Mutations in a nanobody directed at phosphoribosylpyrophosphate synthetase

The target is phosphoribosylpyrophosphate synthetase from Owenweeksia hongkongensis, or possibly one domain of it.

Target sequence: MDNQYGTLSEATNALQKKGYELDFTFKPEAIVCKAINKTYEPEDFHIDEFHRFEGMSNPDDMSVVYAVTTIDGNKGMLIDAYGAYSSLSQKMAQKIRMH

Starting nanobody, numbered sequentially along the chain: QVQLQESGGGLVQPGGSLRLSCTASESISSNGAMGWYRQISGKERELVARIYFGNGSTDYSDSVKGRFTITRDNTKNTVYLQMNSLKRGDTAVYYCNAKWIRSGPIESIWGQGTQVTVSS

Backbone model:
């Protein structure tokens, strides 16, 4: 498990200090940043790092934060709550799995 | 308008090596990426390797990790795919793709493809 932080909040704070300031959200075939009104297909961004956190009493309470850089230089975070991965297209799931 | 010129394909024995080249007719800025996809006969085109120009990050499909390396020569507008330890299952048409952004939507172009055949 690639996790050098104790909590999700510690990871997101550290990533913000590294310049990952935008918020991305999953769509089945893309990621979206509403703040800049942009949509990126799997080929249009790179996952630079990720950090996974499990719930203490329920292992299905899993969170992952991904640090993302888009081809046009935008940097931000994707937070995957339980269930988001299962709604992704095959291309998006493969993109996430490649890391 | 940008065009891609591919070269370096051919026939090689299993275990051999080939180096593919893809040259863009214009410089593609740091707001871009180039990569290689392959189409095995009867199958959909699949990613092989991709390099992002902004920070030099790379993606590889699991089937080629450790055997293939994508690199960029920015002075020649060229990306290379070094293919080592080739297997019969690597036989395919290899297509170069470039994506970039200038002032509007992300643009994409494909090369014509080059055949790689791994056979004894």
């Amino acid at each position: 498990m690639d996790n050098q932080y104790g909590t999700l909040s510690e990871a997101t704070n550290a990533l913000q200090k590294k310049g990952y300031e935008l918020d991305f959200t999953f769509k089945p075939e893309a990621i979206v940043c509403k703040a800049i009104n942009k949509t990126y297909e799997p080929e249009d961004f790179h996952i630079d790092e990720f950090h996974r956190f499990e719930g203490m009493s329920n292992p299905d309470d899993m969170s992952v934060v991904y640090a993302v850089t888009t081809i046009d230089g935008n940097k931000g975070m994707l937070i995957d709550a339980y269930g988001a991965y299962s709604s992704l297209s095959q291309k998006m799931a493969q993109k996430i799995r490649m890391h | 308008q940008v065009q891609l010129q591919e070269s370096g394909g051919g026939l090689v024995q299993p275990g051999g090596s080939l180096r593919l080249s893809c040259t863009a007719s214009e410089s593609i800025s740091s707001n871009g990426a180039m990569g290689w996809y392959r189409q095995i006969s009867g199958k959909e085109r699949e990613l092989v390797a991709r390099i992002y120009f902004g920070n030099g990050s790379t993606d590889y499909s699991d089937s080629v990790k450790g055997r293939f390396t994508i690199t960029r020569d920015n002075t020649k507008n060229t990306v290379y795919l070094q293919m080592n330890s080739l297997k019969r299952g690597d036989t395919a048409v290899y297509y170069c793709n470039a994506k970039w952004i200038r002032s509007g939507p992300i643009e994409s172009i494909w090369g014509q493809g080059t055949q790689v055949t791994v056979s004894s």

All structures and changes in binding described here are computed, and none has been measured in the laboratory.

The first trial makes Asn31Ser in CDR1 of the nanobody, where the asparagine rests against target Asp72. Computed binding goes down, so the starting sequence remains the working design. Serine only grazes target Ile71 and Asp72, and is probably too short to preserve the contact.

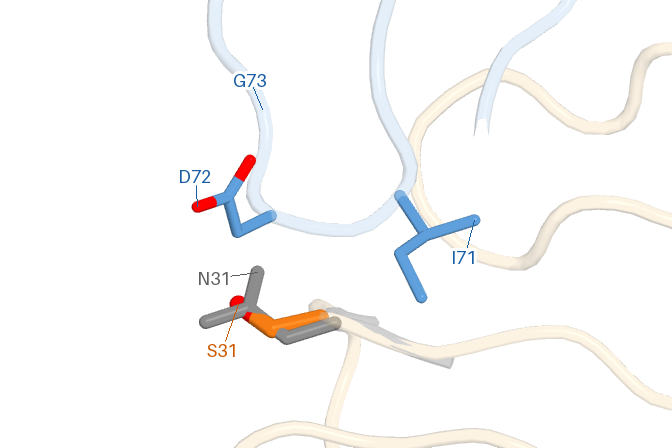
Asn31Ser near target Ile71 and Asp72, with the old side chain gray, the new one orange and target residues blue. The close-ups each come from a single predicted structure, whose polar contacts are dashed; the description keeps to bonds found in a majority of the models.

Tyr52Lys replaces a CDR2 tyrosine that lies against target Phe45 and His46 and hydrogen bonds to the Phe45 backbone and to Lys95. The mutation is predicted to destabilize the complex severely. No reliable binding mode emerges, so the new contacts are unknown. Lysine lacks the flat ring and may also be repelled by target Lys95.

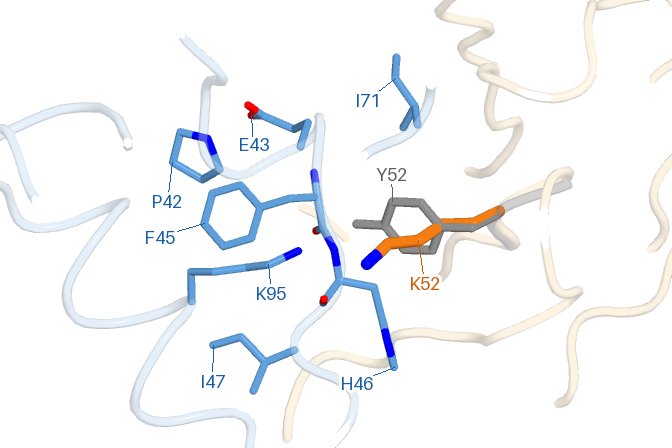
Tyr52Lys overlaid on the working design's pose, near target Phe45, His46 and Lys95.

In CDR1, Ala33Pro changes a small residue in contact with target Ile71. The calculation strongly disfavors it and cannot place the nanobody with confidence. Proline restricts the backbone and removes an amide hydrogen, either of which could distort this segment.

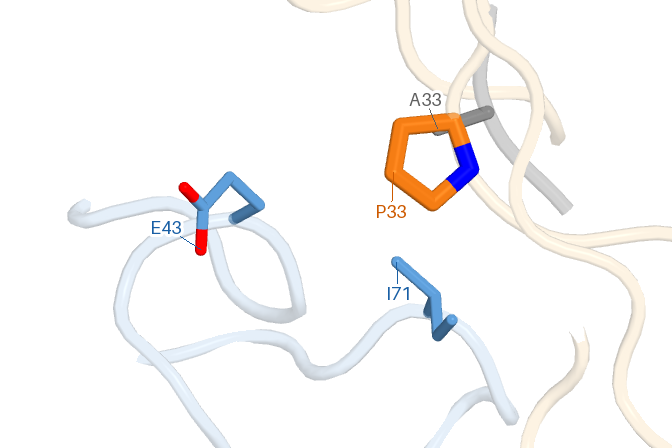
Ala33Pro overlaid on the working design's pose, near target Glu43 and Ile71.

Ile106Lys puts a charge in CDR3, where the isoleucine touches target Asp44 and Ile71. It is predicted to be neutral and is not retained. The lysine forms a salt bridge with Asp44 but gives up Ile71, and nanobody Lys99 loses its packing against target Glu43. The gain and the losses plausibly cancel.

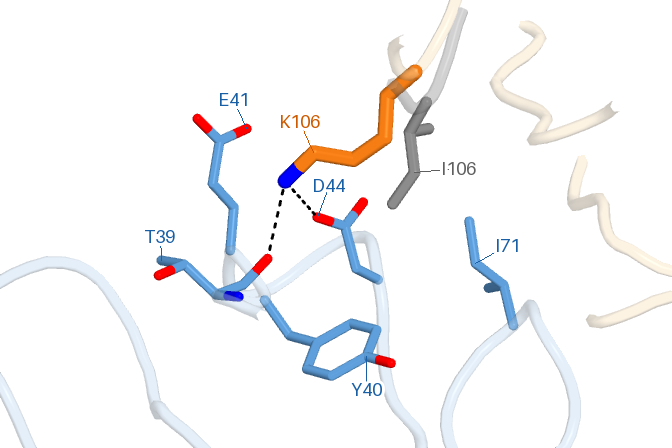
Ile106Lys with target Glu41, Asp44 and Ile71.

Also in CDR3, Gly104Lys adds a side chain at a position with no persistent target contact. The mutation is predicted to be deleterious. The lysine finds no steady partner either, while nanobody Lys99 no longer lies against target Glu43. An indirect effect on loop shape is possible, but the contacts give no clear explanation.

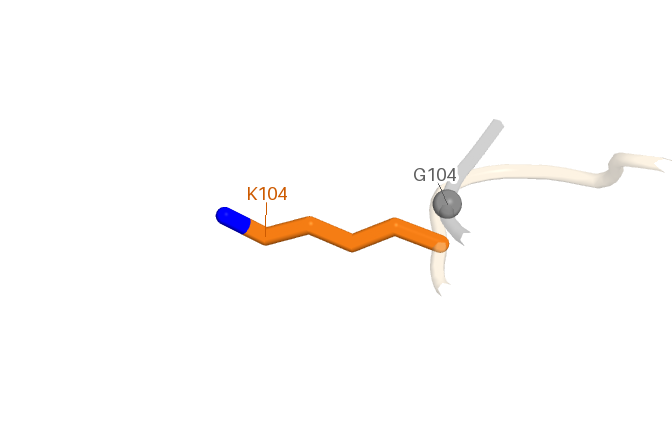
Gly104Lys, with no target residue near enough to be drawn.

Asp59Asn neutralizes a CDR2 residue that forms a salt bridge with target Lys95 and touches Met98. Computed binding falls. Asparagine keeps both partners, but the salt bridge becomes a hydrogen bond. Nanobody Asn55 gains hydrogen bonds to target His46 and Asp48, whereas nanobody Asn31 and Leu47 lose their contacts and Arg50 its bond to the target backbone. The gains apparently cannot make up for these losses and the missing charge pair.

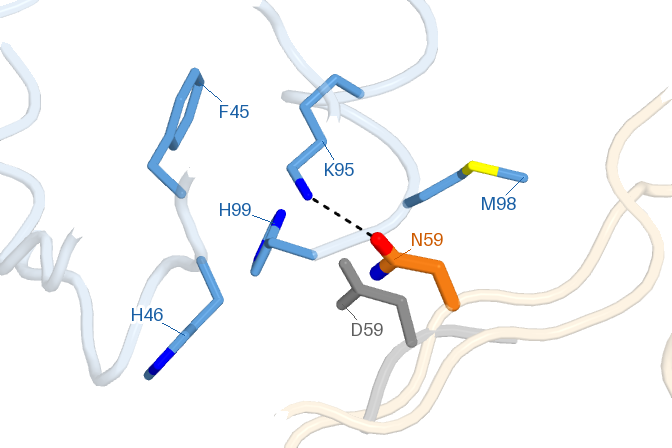
Asp59Asn with target His46, Lys95 and Met98.

Ile106Leu exchanges the CDR3 isoleucine beside target Asp44 and Ile71 for its isomer. The calculation disfavors the exchange. Leucine reaches the same two residues, and nanobody Tyr37 and Asp59 gain hydrogen bonds to target Glu43 and His46, respectively. However, nanobody Arg50 and Lys99 both stop packing against Glu43, which suggests that the altered branching shifts the wider interface at a net cost.

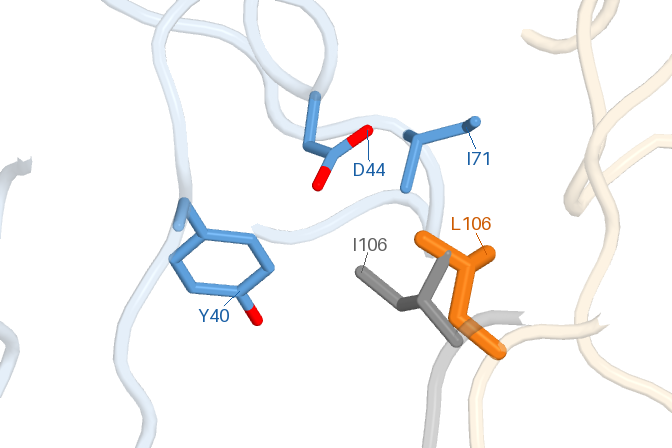
Ile106Leu with target Tyr40, Asp44 and Ile71.

Tyr52Asp substitutes a short acid for the ring that meets target Phe45, His46 and Lys95. Computed binding drops sharply, and the modeled arrangement becomes uncertain. Although aspartate could in principle pair with Lys95, it probably has neither the reach nor the surface to replace tyrosine.

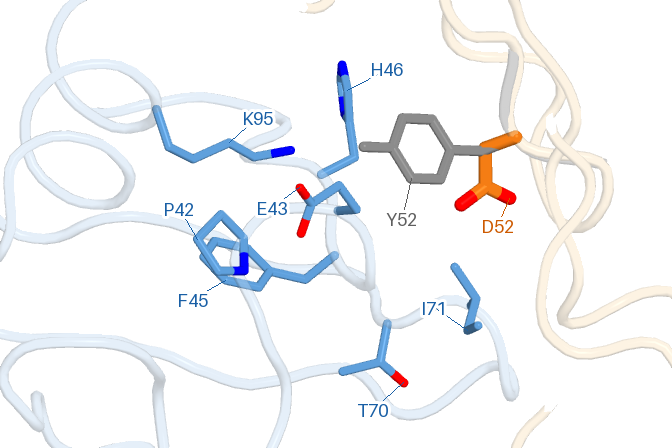
Tyr52Asp overlaid on the working design's pose, near target Phe45, His46 and Lys95.

Arg50Asn alters the CDR2 arginine that lies along target Glu43 and hydrogen bonds to its backbone. This is predicted to be highly deleterious. The model settles on no dependable complex, perhaps because a short, neutral amide cannot reach the backbone or complement this acidic loop.

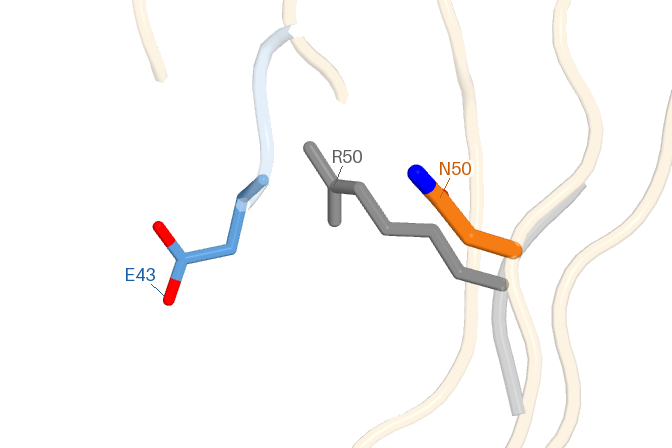
Arg50Asn with target Glu43.

The next trial, Lys99Val, concerns a CDR3 lysine that forms salt bridges with target Glu41 and Asp44 and touches Glu43. It is strongly disfavored by the calculation, leaving no trustworthy contacts to inspect. Valine can form neither salt bridge, which likely leaves the acidic cluster without an important countercharge.

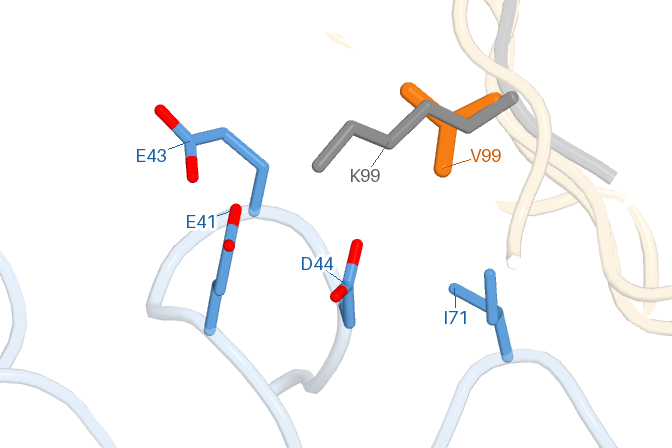
Lys99Val overlaid on the working design's pose, near target Glu41, Glu43 and Asp44.

Arg50Ser places a small hydroxyl side chain where arginine engages the backbone of target Glu43. A large destabilization is predicted, and the nanobody's position is poorly defined. As with asparagine, the likely cause is the loss of length and positive charge, though the trials do not separate the two.

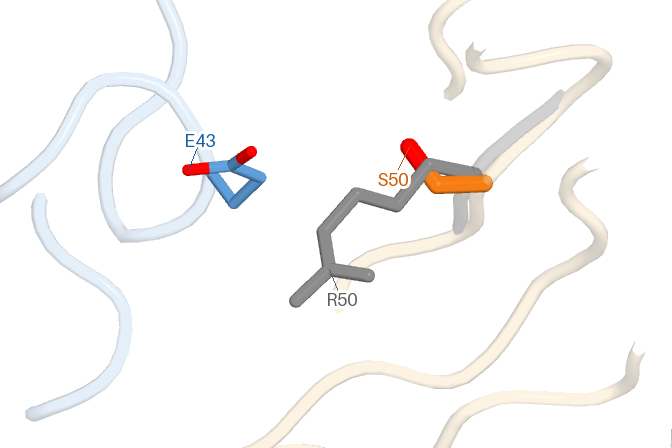
Arg50Ser overlaid on the working design's pose, near target Glu43.

With Tyr52Arg, a planar, charged group replaces the ring contacting target Phe45, His46 and Lys95. Computed binding goes down steeply, and no convincing orientation is found. Arginine can stack and donate hydrogen bonds, but its flexibility and its charge near Lys95 may make it a poor substitute.

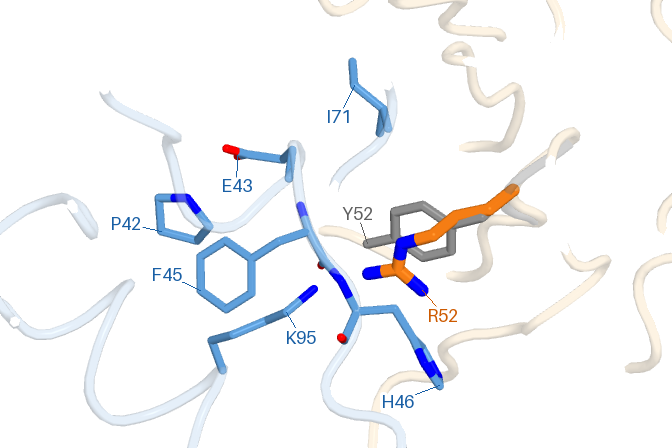
Tyr52Arg overlaid on the working design's pose, near target Phe45, His46 and Lys95.

Tyr52Leu presents a purely nonpolar side chain to the tyrosine's partners, target Phe45, His46 and Lys95. The calculation disfavors it heavily and gives no reliable geometry. Hydrophobicity alone seems insufficient, since leucine offers neither an aromatic face nor a hydroxyl.

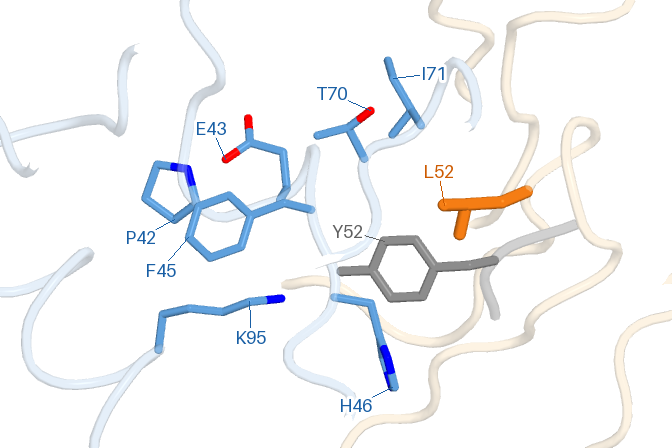
Tyr52Leu with target Phe45, His46 and Lys95.

Tyr52His introduces a different aromatic ring where tyrosine hydrogen bonds to target Phe45 and Lys95. It is predicted to be severely deleterious, with the binding mode unresolved. Histidine is both flat and polar but is shorter, so the site appears to depend on tyrosine's reach as well as its chemistry.

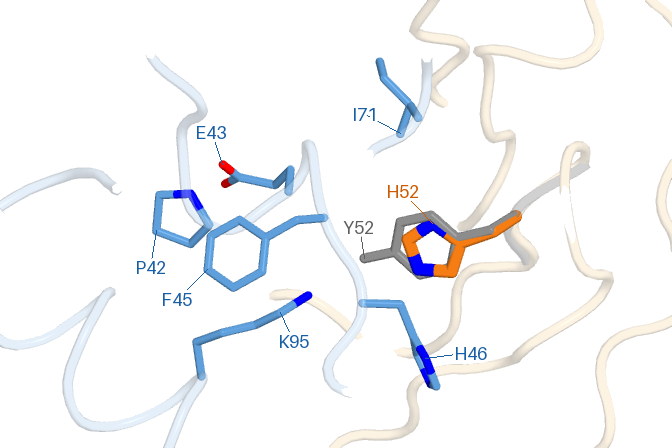
Tyr52His overlaid on the working design's pose, near target Phe45, His46 and Lys95.

Ser57Gly removes a CDR2 side chain that sits against target His46. Computed binding goes up, and this variant becomes the working design. Glycine only brushes His46, but nanobody Asp59 now hydrogen bonds to that histidine and nanobody Asn55 to target Asp48. Nanobody Lys99 loses its packing against target Glu43. The extra room or backbone freedom may let CDR2 form the new bonds while, unlike in Asp59Asn, keeping its salt bridge.

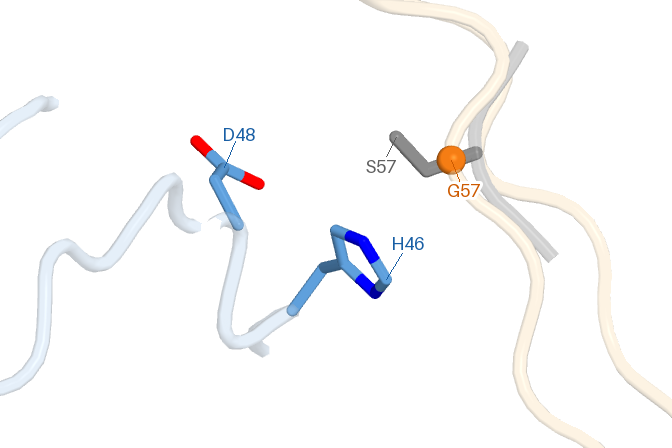
Ser57Gly with target His46 and Asp48.

On this background, Gly54Val adds a branched side chain at a CDR2 position lacking any stable target contact. The mutation is predicted to stabilize the complex and joins Ser57Gly in the working design. Valine settles against target Gly73, while nanobody Ile106 loses contact with target Ile71. The absence of a side chain on Gly73 probably leaves backbone surface that valine can cover.

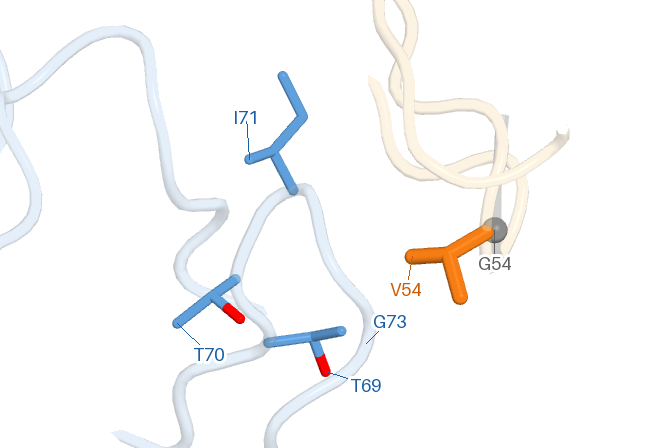
Gly54Val with target Thr69, Thr70, Ile71 and Gly73.

Ser30Ile enlarges a CDR1 residue that has only marginal contact with target Ile71. Computed binding is essentially unchanged, and the serine stays. Isoleucine's contact is just as marginal, so its added nonpolar surface presumably goes unused.

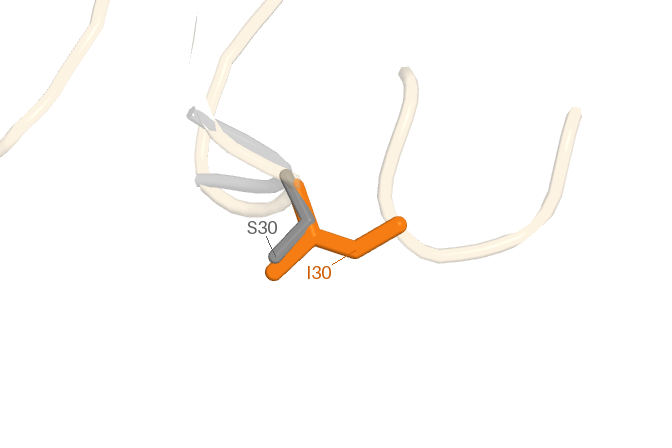
Ser30Ile, with no target residue near enough to be drawn.

Tyr52Ser shortens the tyrosine, which in the working design now lies against target Glu43, Phe45 and His46 and hydrogen bonds to Lys95 and the backbones of Glu43 and Phe45. The complex is predicted to be greatly destabilized, and its structure cannot be assigned with confidence. A hydroxyl seems of little use without the ring that positions it.

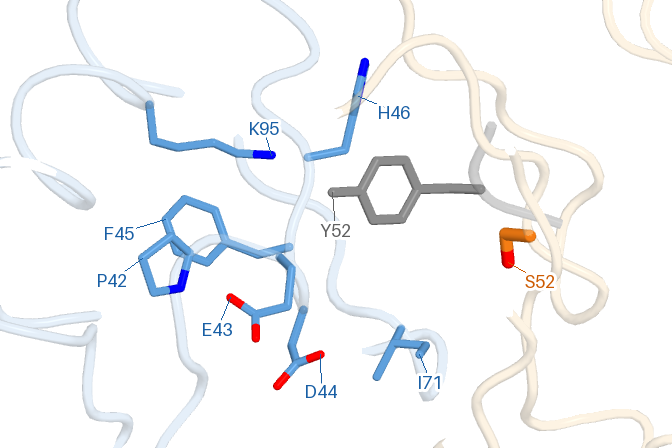
Tyr52Ser with target Glu43, Phe45, His46 and Lys95.

Gly32Ala adds a methyl group to a CDR1 residue that just skims target Ile71. The mutation is predicted to be beneficial and enters the working design. Alanine also makes little contact with Ile71, but nanobody Lys99 regains its packing against target Glu43. Direct contacts do not explain the gain, which may come from a less flexible CDR1 supporting the neighboring CDR3.

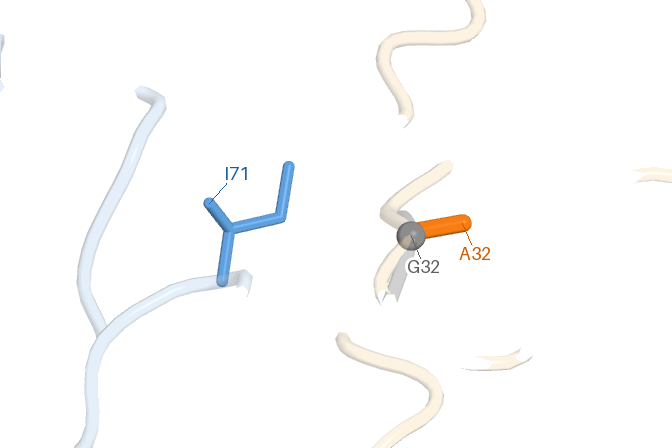
Gly32Ala with target Ile71.

The best design overall carries Gly32Ala, Gly54Val and Ser57Gly. The calculation strongly favors it over the starting nanobody and models its interface with confidence.

Final sequence: QVQLQESGGGLVQPGGSLRLSCTASESISSNAAMGWYRQISGKERELVARIYFVNGGTDYSDSVKGRFTITRDNTKNTVYLQMNSLKRGDTAVYYCNAKWIRSGPIESIWGQGTQVTVSS

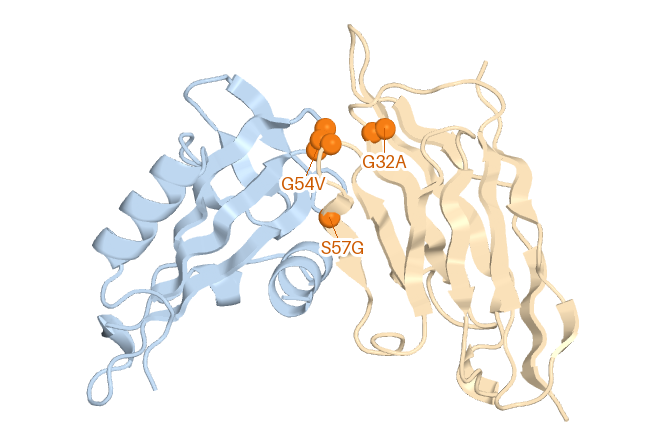
The final complex, with the target pale blue, the nanobody pale orange and side chains that differ from the start as orange spheres.

Against this target, the predictions favor a binder built around Tyr52, Arg50 and Lys99. Position 52 calls for tyrosine, whose ring and hydroxyl engage target Glu43, Phe45, His46 and Lys95. Positions 50 and 99 call for long, basic side chains facing the target's acidic loop from Glu41 to Asp44. In support, an acid at binder position 59 pairs with target Lys95, while binder Asn31 and Ala33 meet target Asp72 and Ile71. At binder position 106, isoleucine and lysine do about equally well, and leucine is disfavored.

The predicted gains come from modest changes around this core: glycine at binder position 57, valine at 54 to cover target Gly73, and alanine at 32. The calculations argue against replacing the binder's Tyr52, putting short, neutral residues at 50 or 99, neutralizing Asp59, shortening Asn31, or introducing proline at 33 or lysine at 104.